# Shaping a minibinder against dTDP-4-dehydrorhamnose 3,5-epimerase

The target is bacterial dTDP-4-dehydrorhamnose 3,5-epimerase, an enzyme of rhamnose biosynthesis. The site combines strands and neighbouring loops, which offer the 64-residue minibinder hydrophobic, polar and charged groups. Every structure and binding effect described here, however plausible, is a computed prediction and has not been measured.

Target sequence: MIFKEQNIKGVYIITPEPFSDERGSFMRNFCQKEFDDQGIDKEVKQANLSYNKSAYTLRGFHYQLEPFQESKTMTCVDGEIYDVVVDLRKESKTYKKWISTTLNPQNRLSIHIPKGCANAFLTMKNNTLVHYYSSQIYSPNHERGVNYKDPEFNFEWPIQPQIISEKDNNHPFI

Starting binder: MFDIERYLEQGSKFALDPIVKQYPDSQIDELLARAERVYNGDFSDDAKEAARQFIELLKERRAQ

Each variant is made from the best design so far, the incumbent, and compared with it. Target residues are always identified as such; all others belong to the binder.

## The loop between the helices

Q: Loop residue Phe14 rests against target Glu80 and Lys125. Could you tell me whether Phe14Tyr improves the predicted affinity?

A: Yes, predicted affinity improves, and this variant becomes the incumbent. Tyrosine keeps both neighbours. The backbones of Gly11 and Lys13 gain hydrogen bonds to target Asn104 and Glu80, respectively, and Tyr7 meets target Tyr82, while Phe2, Gln10 and Ser12 lose some packing. A more polar ring may suit these charged surroundings, although the hydroxyl shows no hydrogen bond of its own to the target.

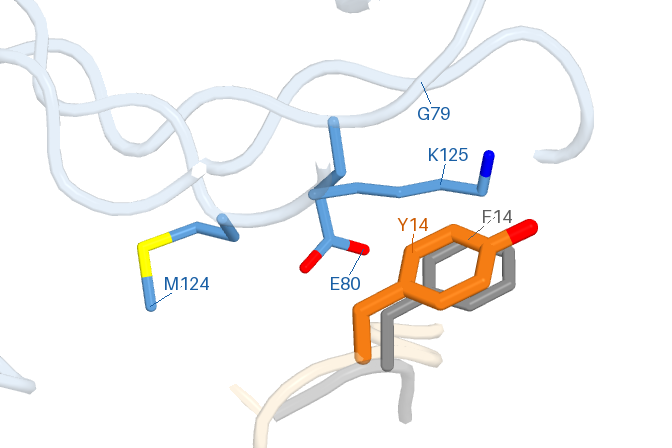
Phe14Tyr beside target Glu80, Met124 and Lys125, with the old side chain gray, the new one orange and target residues blue. The close-ups each come from a single predicted structure, whose polar contacts are dashed; the discussion ignores those that don't recur across predictions.

Q: Gly11 and Lys13 make those backbone bonds, and Lys13 also lies against target Gln106. Should Gly11Val+Lys13Tyr be avoided?

A: Yes, predicted binding drops sharply, and the binder has no reliable placement. Branched valine may block a turn that glycine allows, or tyrosine may crowd the loop; the pair cannot separate these possibilities.

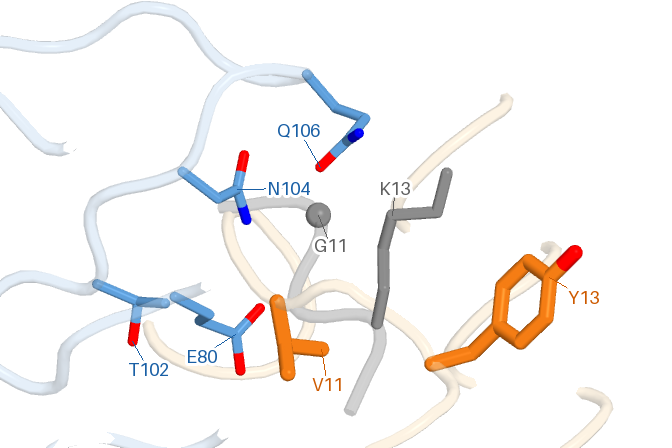
Gly11Val+Lys13Tyr near target Glu80, Asn104 and Gln106.

## The second helix and its approach

Q: In helix 2, Pro18 grazes target Tyr56 and Ile159, while Ile19 sits against target Pro158 and Ile159. Is Pro18Glu+Ile19Gly worth making?

A: Probably not; binding is predicted to fall steeply. No dependable complex emerges. Glycine removes a hydrophobic side chain and tends to weaken helices, while glutamate brings charge to a nonpolar patch. Either could be responsible.

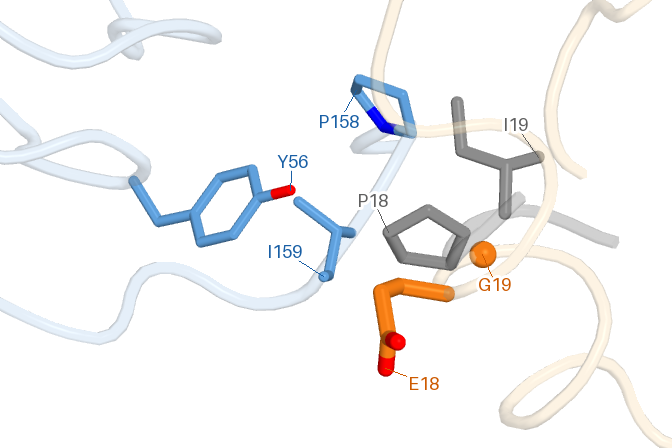
Pro18Glu+Ile19Gly near target Tyr56, Pro158 and Ile159.

Q: Further along helix 2, Gln22 hydrogen-bonds to the backbone of target Pro158. In the model, does Gln22Asn tighten or loosen the complex?

A: It loosens the modelled complex greatly. Asparagine loses the bond and only brushes target Ile159. Tyr7 and Lys13 also lose packing, though Phe2 regains target Trp157. The amide chemistry is unchanged, so the likely problem is reach: asparagine is one methylene shorter.

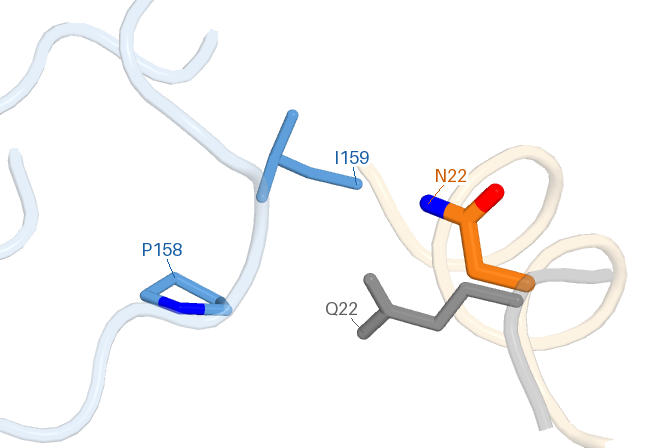
Gln22Asn beside target Pro158 and Ile159.

Q: Ala15, in the loop leading to helix 2, touches target Tyr56. Would Ala15Ser disrupt binding?

A: No, predicted binding looks about the same, and the incumbent stays. Serine keeps the contact and adds hydrogen bonds to target Tyr56 and the backbone of target Met124. Some packing is gained elsewhere, but the backbone bonds of Gly11 and Lys13 disappear. The loop seems to trade one attachment for another.

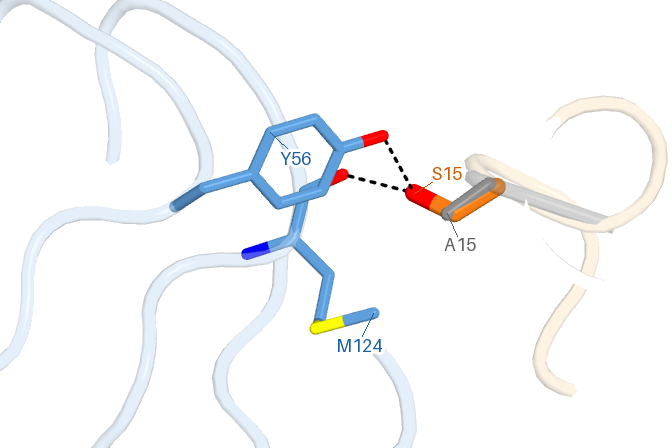
Ala15Ser beside target Tyr56 and Met124.

## The aromatic contacts and their neighbours

Q: Asp3, just before helix 1, skims target Glu156. Tyr7, within that helix, hydrogen-bonds to target Glu80 and leans on target Tyr82. Could you say whether Asp3Glu+Tyr7Gln improves affinity?

A: No, predicted affinity drops heavily, and the binder's position becomes uncertain. Losing the aromatic ring seems a likelier cause than lengthening a peripheral acid, but neither substitution is tested alone.

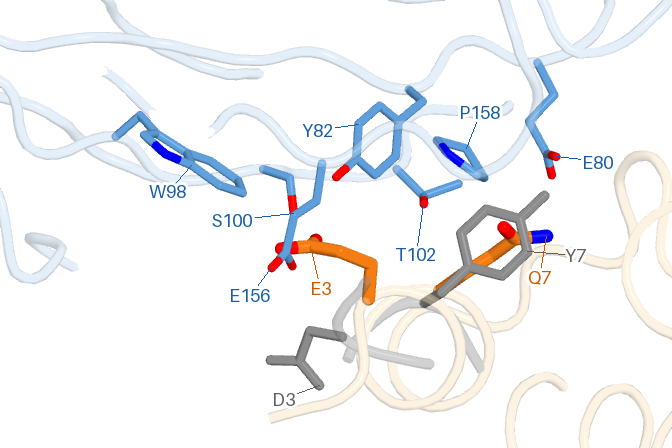
Asp3Glu+Tyr7Gln overlaid on the incumbent's pose, near target Glu80, Tyr82 and Glu156.

Q: Loop residue Lys13 contacts target Gln106 and bonds through its backbone to target Glu80. Should Lys13Ile be avoided?

A: Yes, computed binding drops. Isoleucine keeps only a glancing contact with target Glu80, and neighbouring Gly11 loses its bond to target Asn104. A side chain can matter even where the backbone does the bonding: flexible, polar lysine may support a loop shape that a branched hydrophobic residue does not.

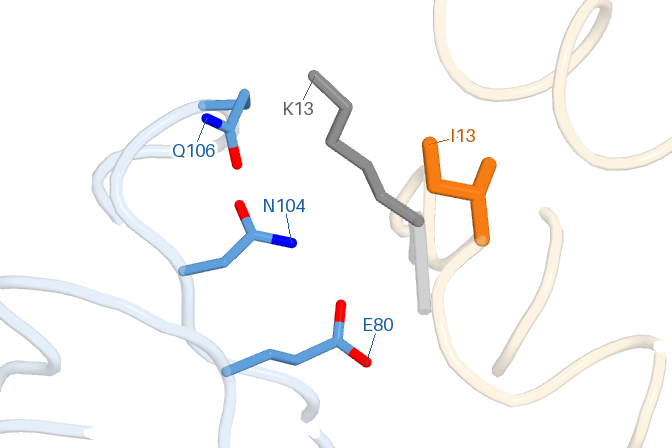
Lys13Ile near target Glu80, Asn104 and Gln106.

Q: Tyr7 engages target Glu80 and Tyr82, while Gln22 bonds to the backbone of target Pro158. I'm thinking about Tyr7Arg+Gln22Arg. Is it worth it?

A: Probably not; a large fall in binding is predicted, with no trustworthy docking arrangement. Arginine might look attractive near target Glu80, but the pair gives up a ring on one helix and a neutral amide on the other. Either loss could outweigh any charge attraction.

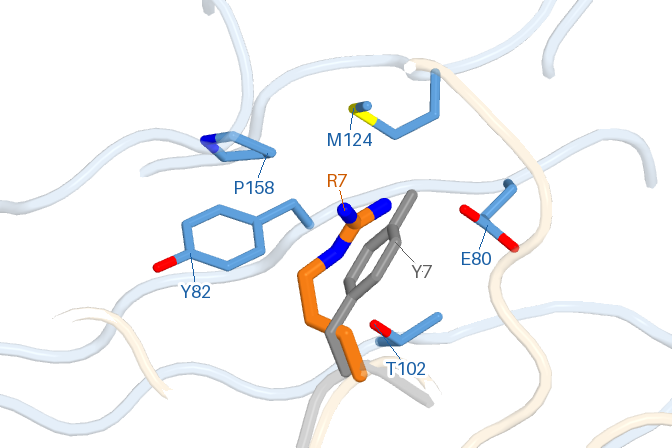
Tyr7Arg near target Glu80, Tyr82 and Pro158.

Q: Loop residue Tyr14 lies against target Glu80 and Lys125. In the model, does Tyr14Trp tighten or loosen the complex?

A: It loosens the modelled complex. Tryptophan keeps both partners, but Gly11 and Ser12 lose their hydrogen bonds to target Asn104 and Thr102, and Tyr7 leaves target Tyr82. The larger ring probably fits only by displacing the rest of the loop.

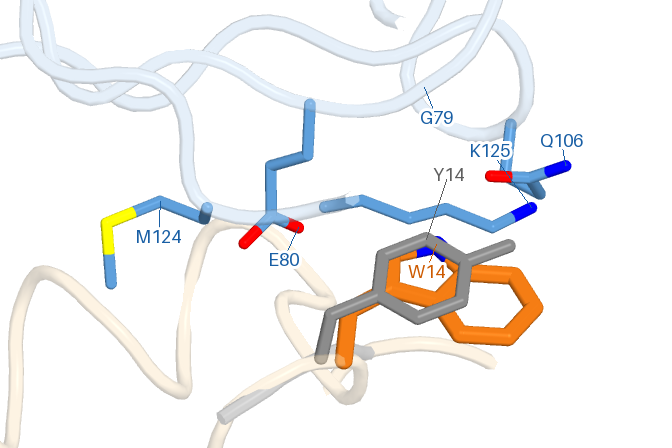
Tyr14Trp beside target Glu80, Met124 and Lys125.

Q: Near the N-terminus, Phe2 nestles against target Glu156 and Pro158, and Gln22 bonds to that proline's backbone. Would Phe2Ala+Gln22Met disrupt binding?

A: Yes, binding is predicted to be severely disrupted, and no clear binding mode remains. Alanine removes the ring, and methionine cannot donate glutamine's hydrogen bond. Both plausibly weaken the hold on the same target loop, in unknown proportions.

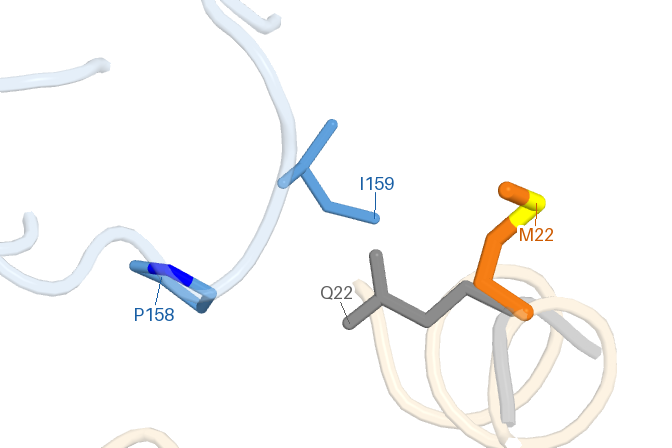
Gln22Met overlaid on the incumbent's pose, beside target Pro158 and Ile159.

Q: In the loop, Lys13 contacts target Glu80 and Gln106, and Tyr14 contacts target Glu80 and Lys125. Could you tell me whether Lys13Leu+Tyr14Trp improves affinity?

A: No, predicted affinity drops. Leucine finds no lasting partner, and tryptophan lies on target Met124 and Lys125. Gly11 and Ser12 lose their hydrogen bonds, as with Tyr14Trp alone, so the bulky ring may explain much of the decline. Leucine does not rescue it.

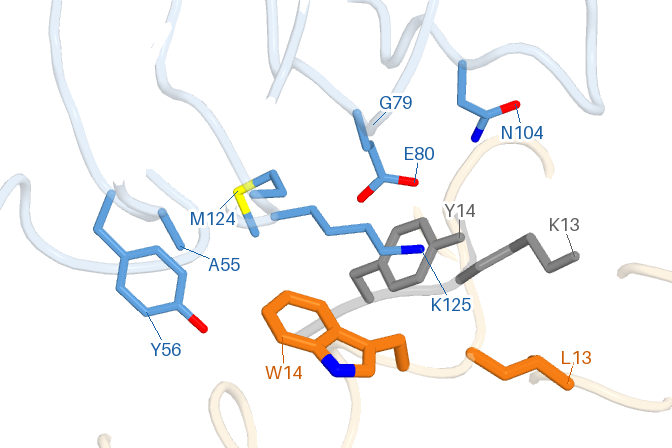
Lys13Leu+Tyr14Trp near target Glu80, Met124 and Lys125.

Q: From helix 1, Tyr7 bonds to target Glu80 and rests on target Tyr82. Should Tyr7Asp be avoided?

A: Yes, computed binding drops drastically, and the binder cannot be placed with confidence. This variant isolates position 7. Aspartate brings negative charge near target Glu80, but variants carrying neutral glutamine or positive arginine also fare badly, so the missing ring is the simplest shared explanation.

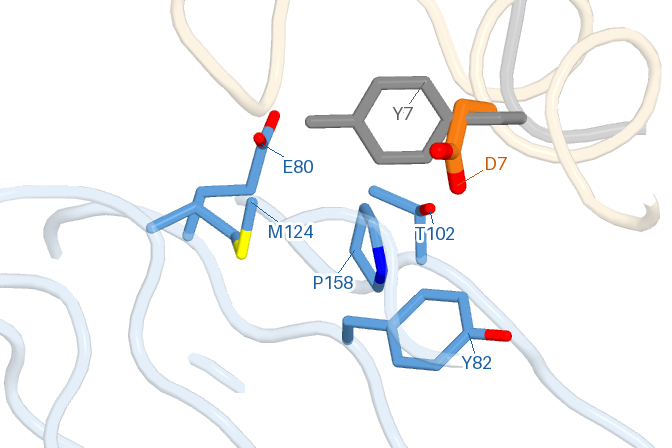
Tyr7Asp overlaid on the incumbent's pose, near target Glu80, Tyr82 and Pro158.

Q: Phe2 covers target Glu156 and Pro158, while loop residue Ser12 hydrogen-bonds to target Thr102. Is Phe2Ile+Ser12Ile worth a try?

A: Probably not; binding is expected to fall a long way, and no convincing complex forms. Isoleucine may be a poor substitute for a flat ring at position 2, too bulky at position 12, or both.

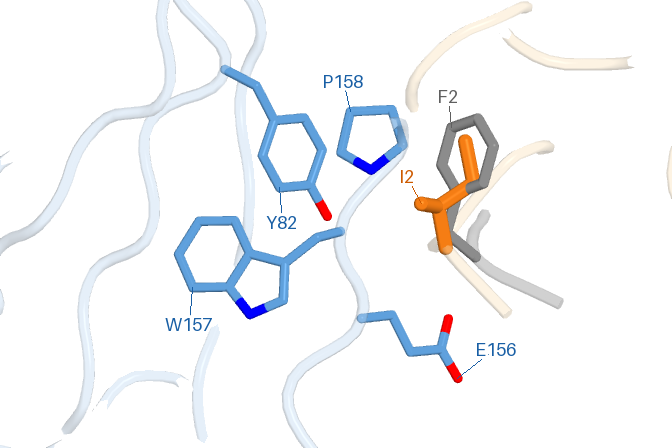
Phe2Ile near target Tyr82, Glu156, Trp157 and Pro158.

Q: The Tyr14 ring touches both an acid and a base, target Glu80 and Lys125. In the model, does Tyr14Glu tighten or loosen the complex?

A: It loosens the modelled complex. Glutamate keeps both contacts and even forms a salt bridge with target Lys125. However, the N-terminal contacts rearrange, Tyr7 leaves target Tyr82, and Gly11 loses its backbone bond. Repulsion from target Glu80 and loss of the ring may cost more than the salt bridge returns.

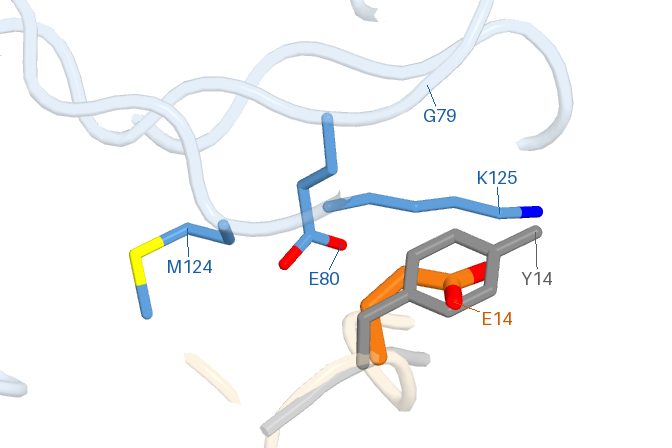
Tyr14Glu beside target Glu80 and Lys125.

## Around target Thr102

Q: Ser12 hydrogen-bonds from the loop to target Thr102. Would Ser12Asn disrupt binding?

A: Yes, predicted binding is badly disrupted, leaving no well-defined placement. Asparagine can form hydrogen bonds too, so polarity alone seems insufficient. Together with the variant containing Ser12Ile, this suggests that there is little room here.

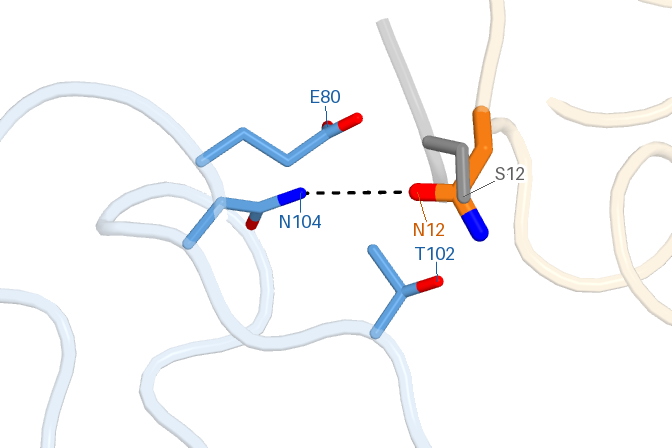
Ser12Asn near target Glu80, Thr102 and Asn104.

Q: Gln10, in helix 1, touches target Thr101, bonds to the backbone of target Thr102, and uses its own backbone to bond to target Asn107. Ser12 also bonds to target Thr102. Could you say whether Gln10Asp+Ser12Ala improves affinity?

A: Yes, predicted affinity improves, and both substitutions join Tyr14 in the incumbent. Aspartate preserves glutamine's hydrogen bonds and now rests on target Thr102. Alanine loses serine's bond and lightly touches target Glu80, Thr102 and Asn104. Arg6 gains contact with target Ser100 and a hydrogen bond to target Thr101, Phe2 regains target Trp157, and Tyr7 gives up its bond to target Glu80.

Smaller side chains may let the binder settle better against the strand, though neither substitution can take the credit alone. The hydrogen bonds of Ser12 and Tyr7 appear dispensable in this setting.

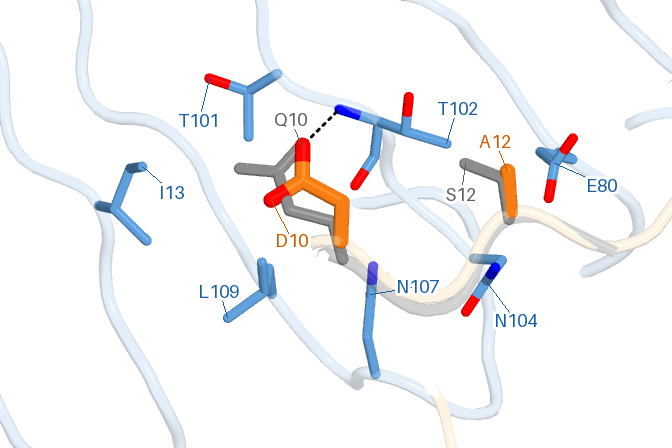
Gln10Asp+Ser12Ala near target Thr101, Thr102, Asn104 and Asn107.

## Around target Pro158 and Ile159

Q: Ile19, in helix 2, sits against target Pro158 and Ile159. Should Ile19Met be avoided?

A: No, it boosts predicted binding and is carried forward. Methionine keeps both partners, Pro18 settles onto target Ile159, and Phe2 reaches target Tyr82, although Arg6 loses its packing against target Ser100. A longer, unbranched hydrophobic chain may conform better to this patch.

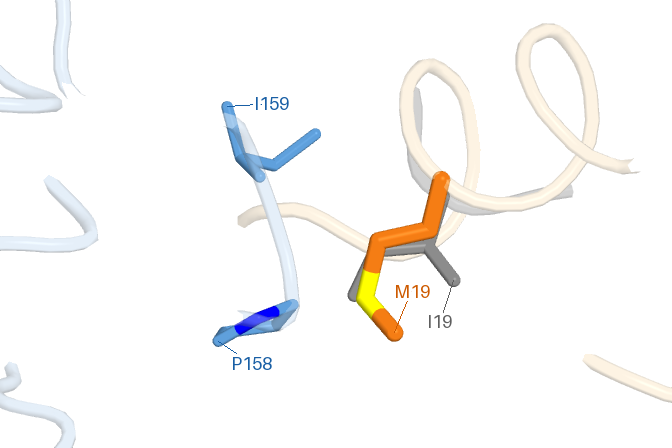
Ile19Met beside target Pro158 and Ile159.

## The whole interface

The best design is Gln10Asp+Ser12Ala+Phe14Tyr+Ile19Met. It is predicted to bind far better than the starting binder, and its interface is modelled with confidence.

Final binder: MFDIERYLEDGAKYALDPMVKQYPDSQIDELLARAERVYNGDFSDDAKEAARQFIELLKERRAQ

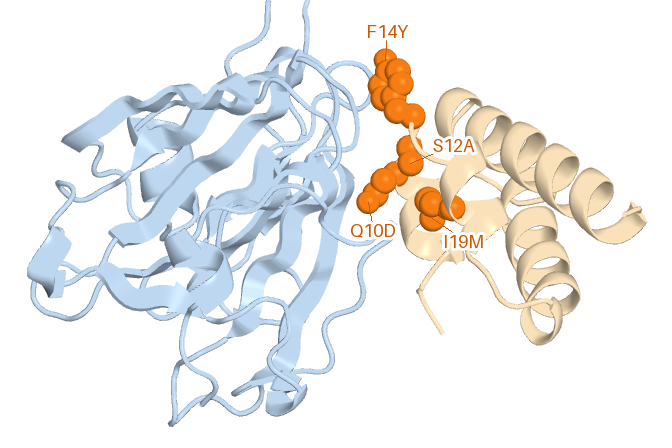
The final complex, with the target pale blue, the binder pale orange and the side chains of Asp10, Ala12, Tyr14 and Met19 as orange spheres.

The predictions favor hydrophobic cover over target Tyr82 and the target loop from Glu156 to Ile159. Aromatic Phe2 and Tyr7, Pro18 and flexible Met19 supply it, though Phe2 is only ever changed in pairs. Position 22 appears to need a neutral hydrogen-bond donor with glutamine's reach.

Along the target strand from Ser100 to Thr102, the favored design uses hydrogen bonds from Arg6, which is never varied, and Asp10. Its loop combines backbone bonds from Gly11 and Lys13 with a small residue at position 12 and tyrosine against target Glu80 and Lys125.

The predictions argue against removing the ring at position 7, shortening Gln22, enlarging position 12, making position 13 hydrophobic, or placing tryptophan or glutamate at position 14. They also suggest that an added hydrogen bond or salt bridge is worth little when the loop's existing backbone bonds are lost in exchange.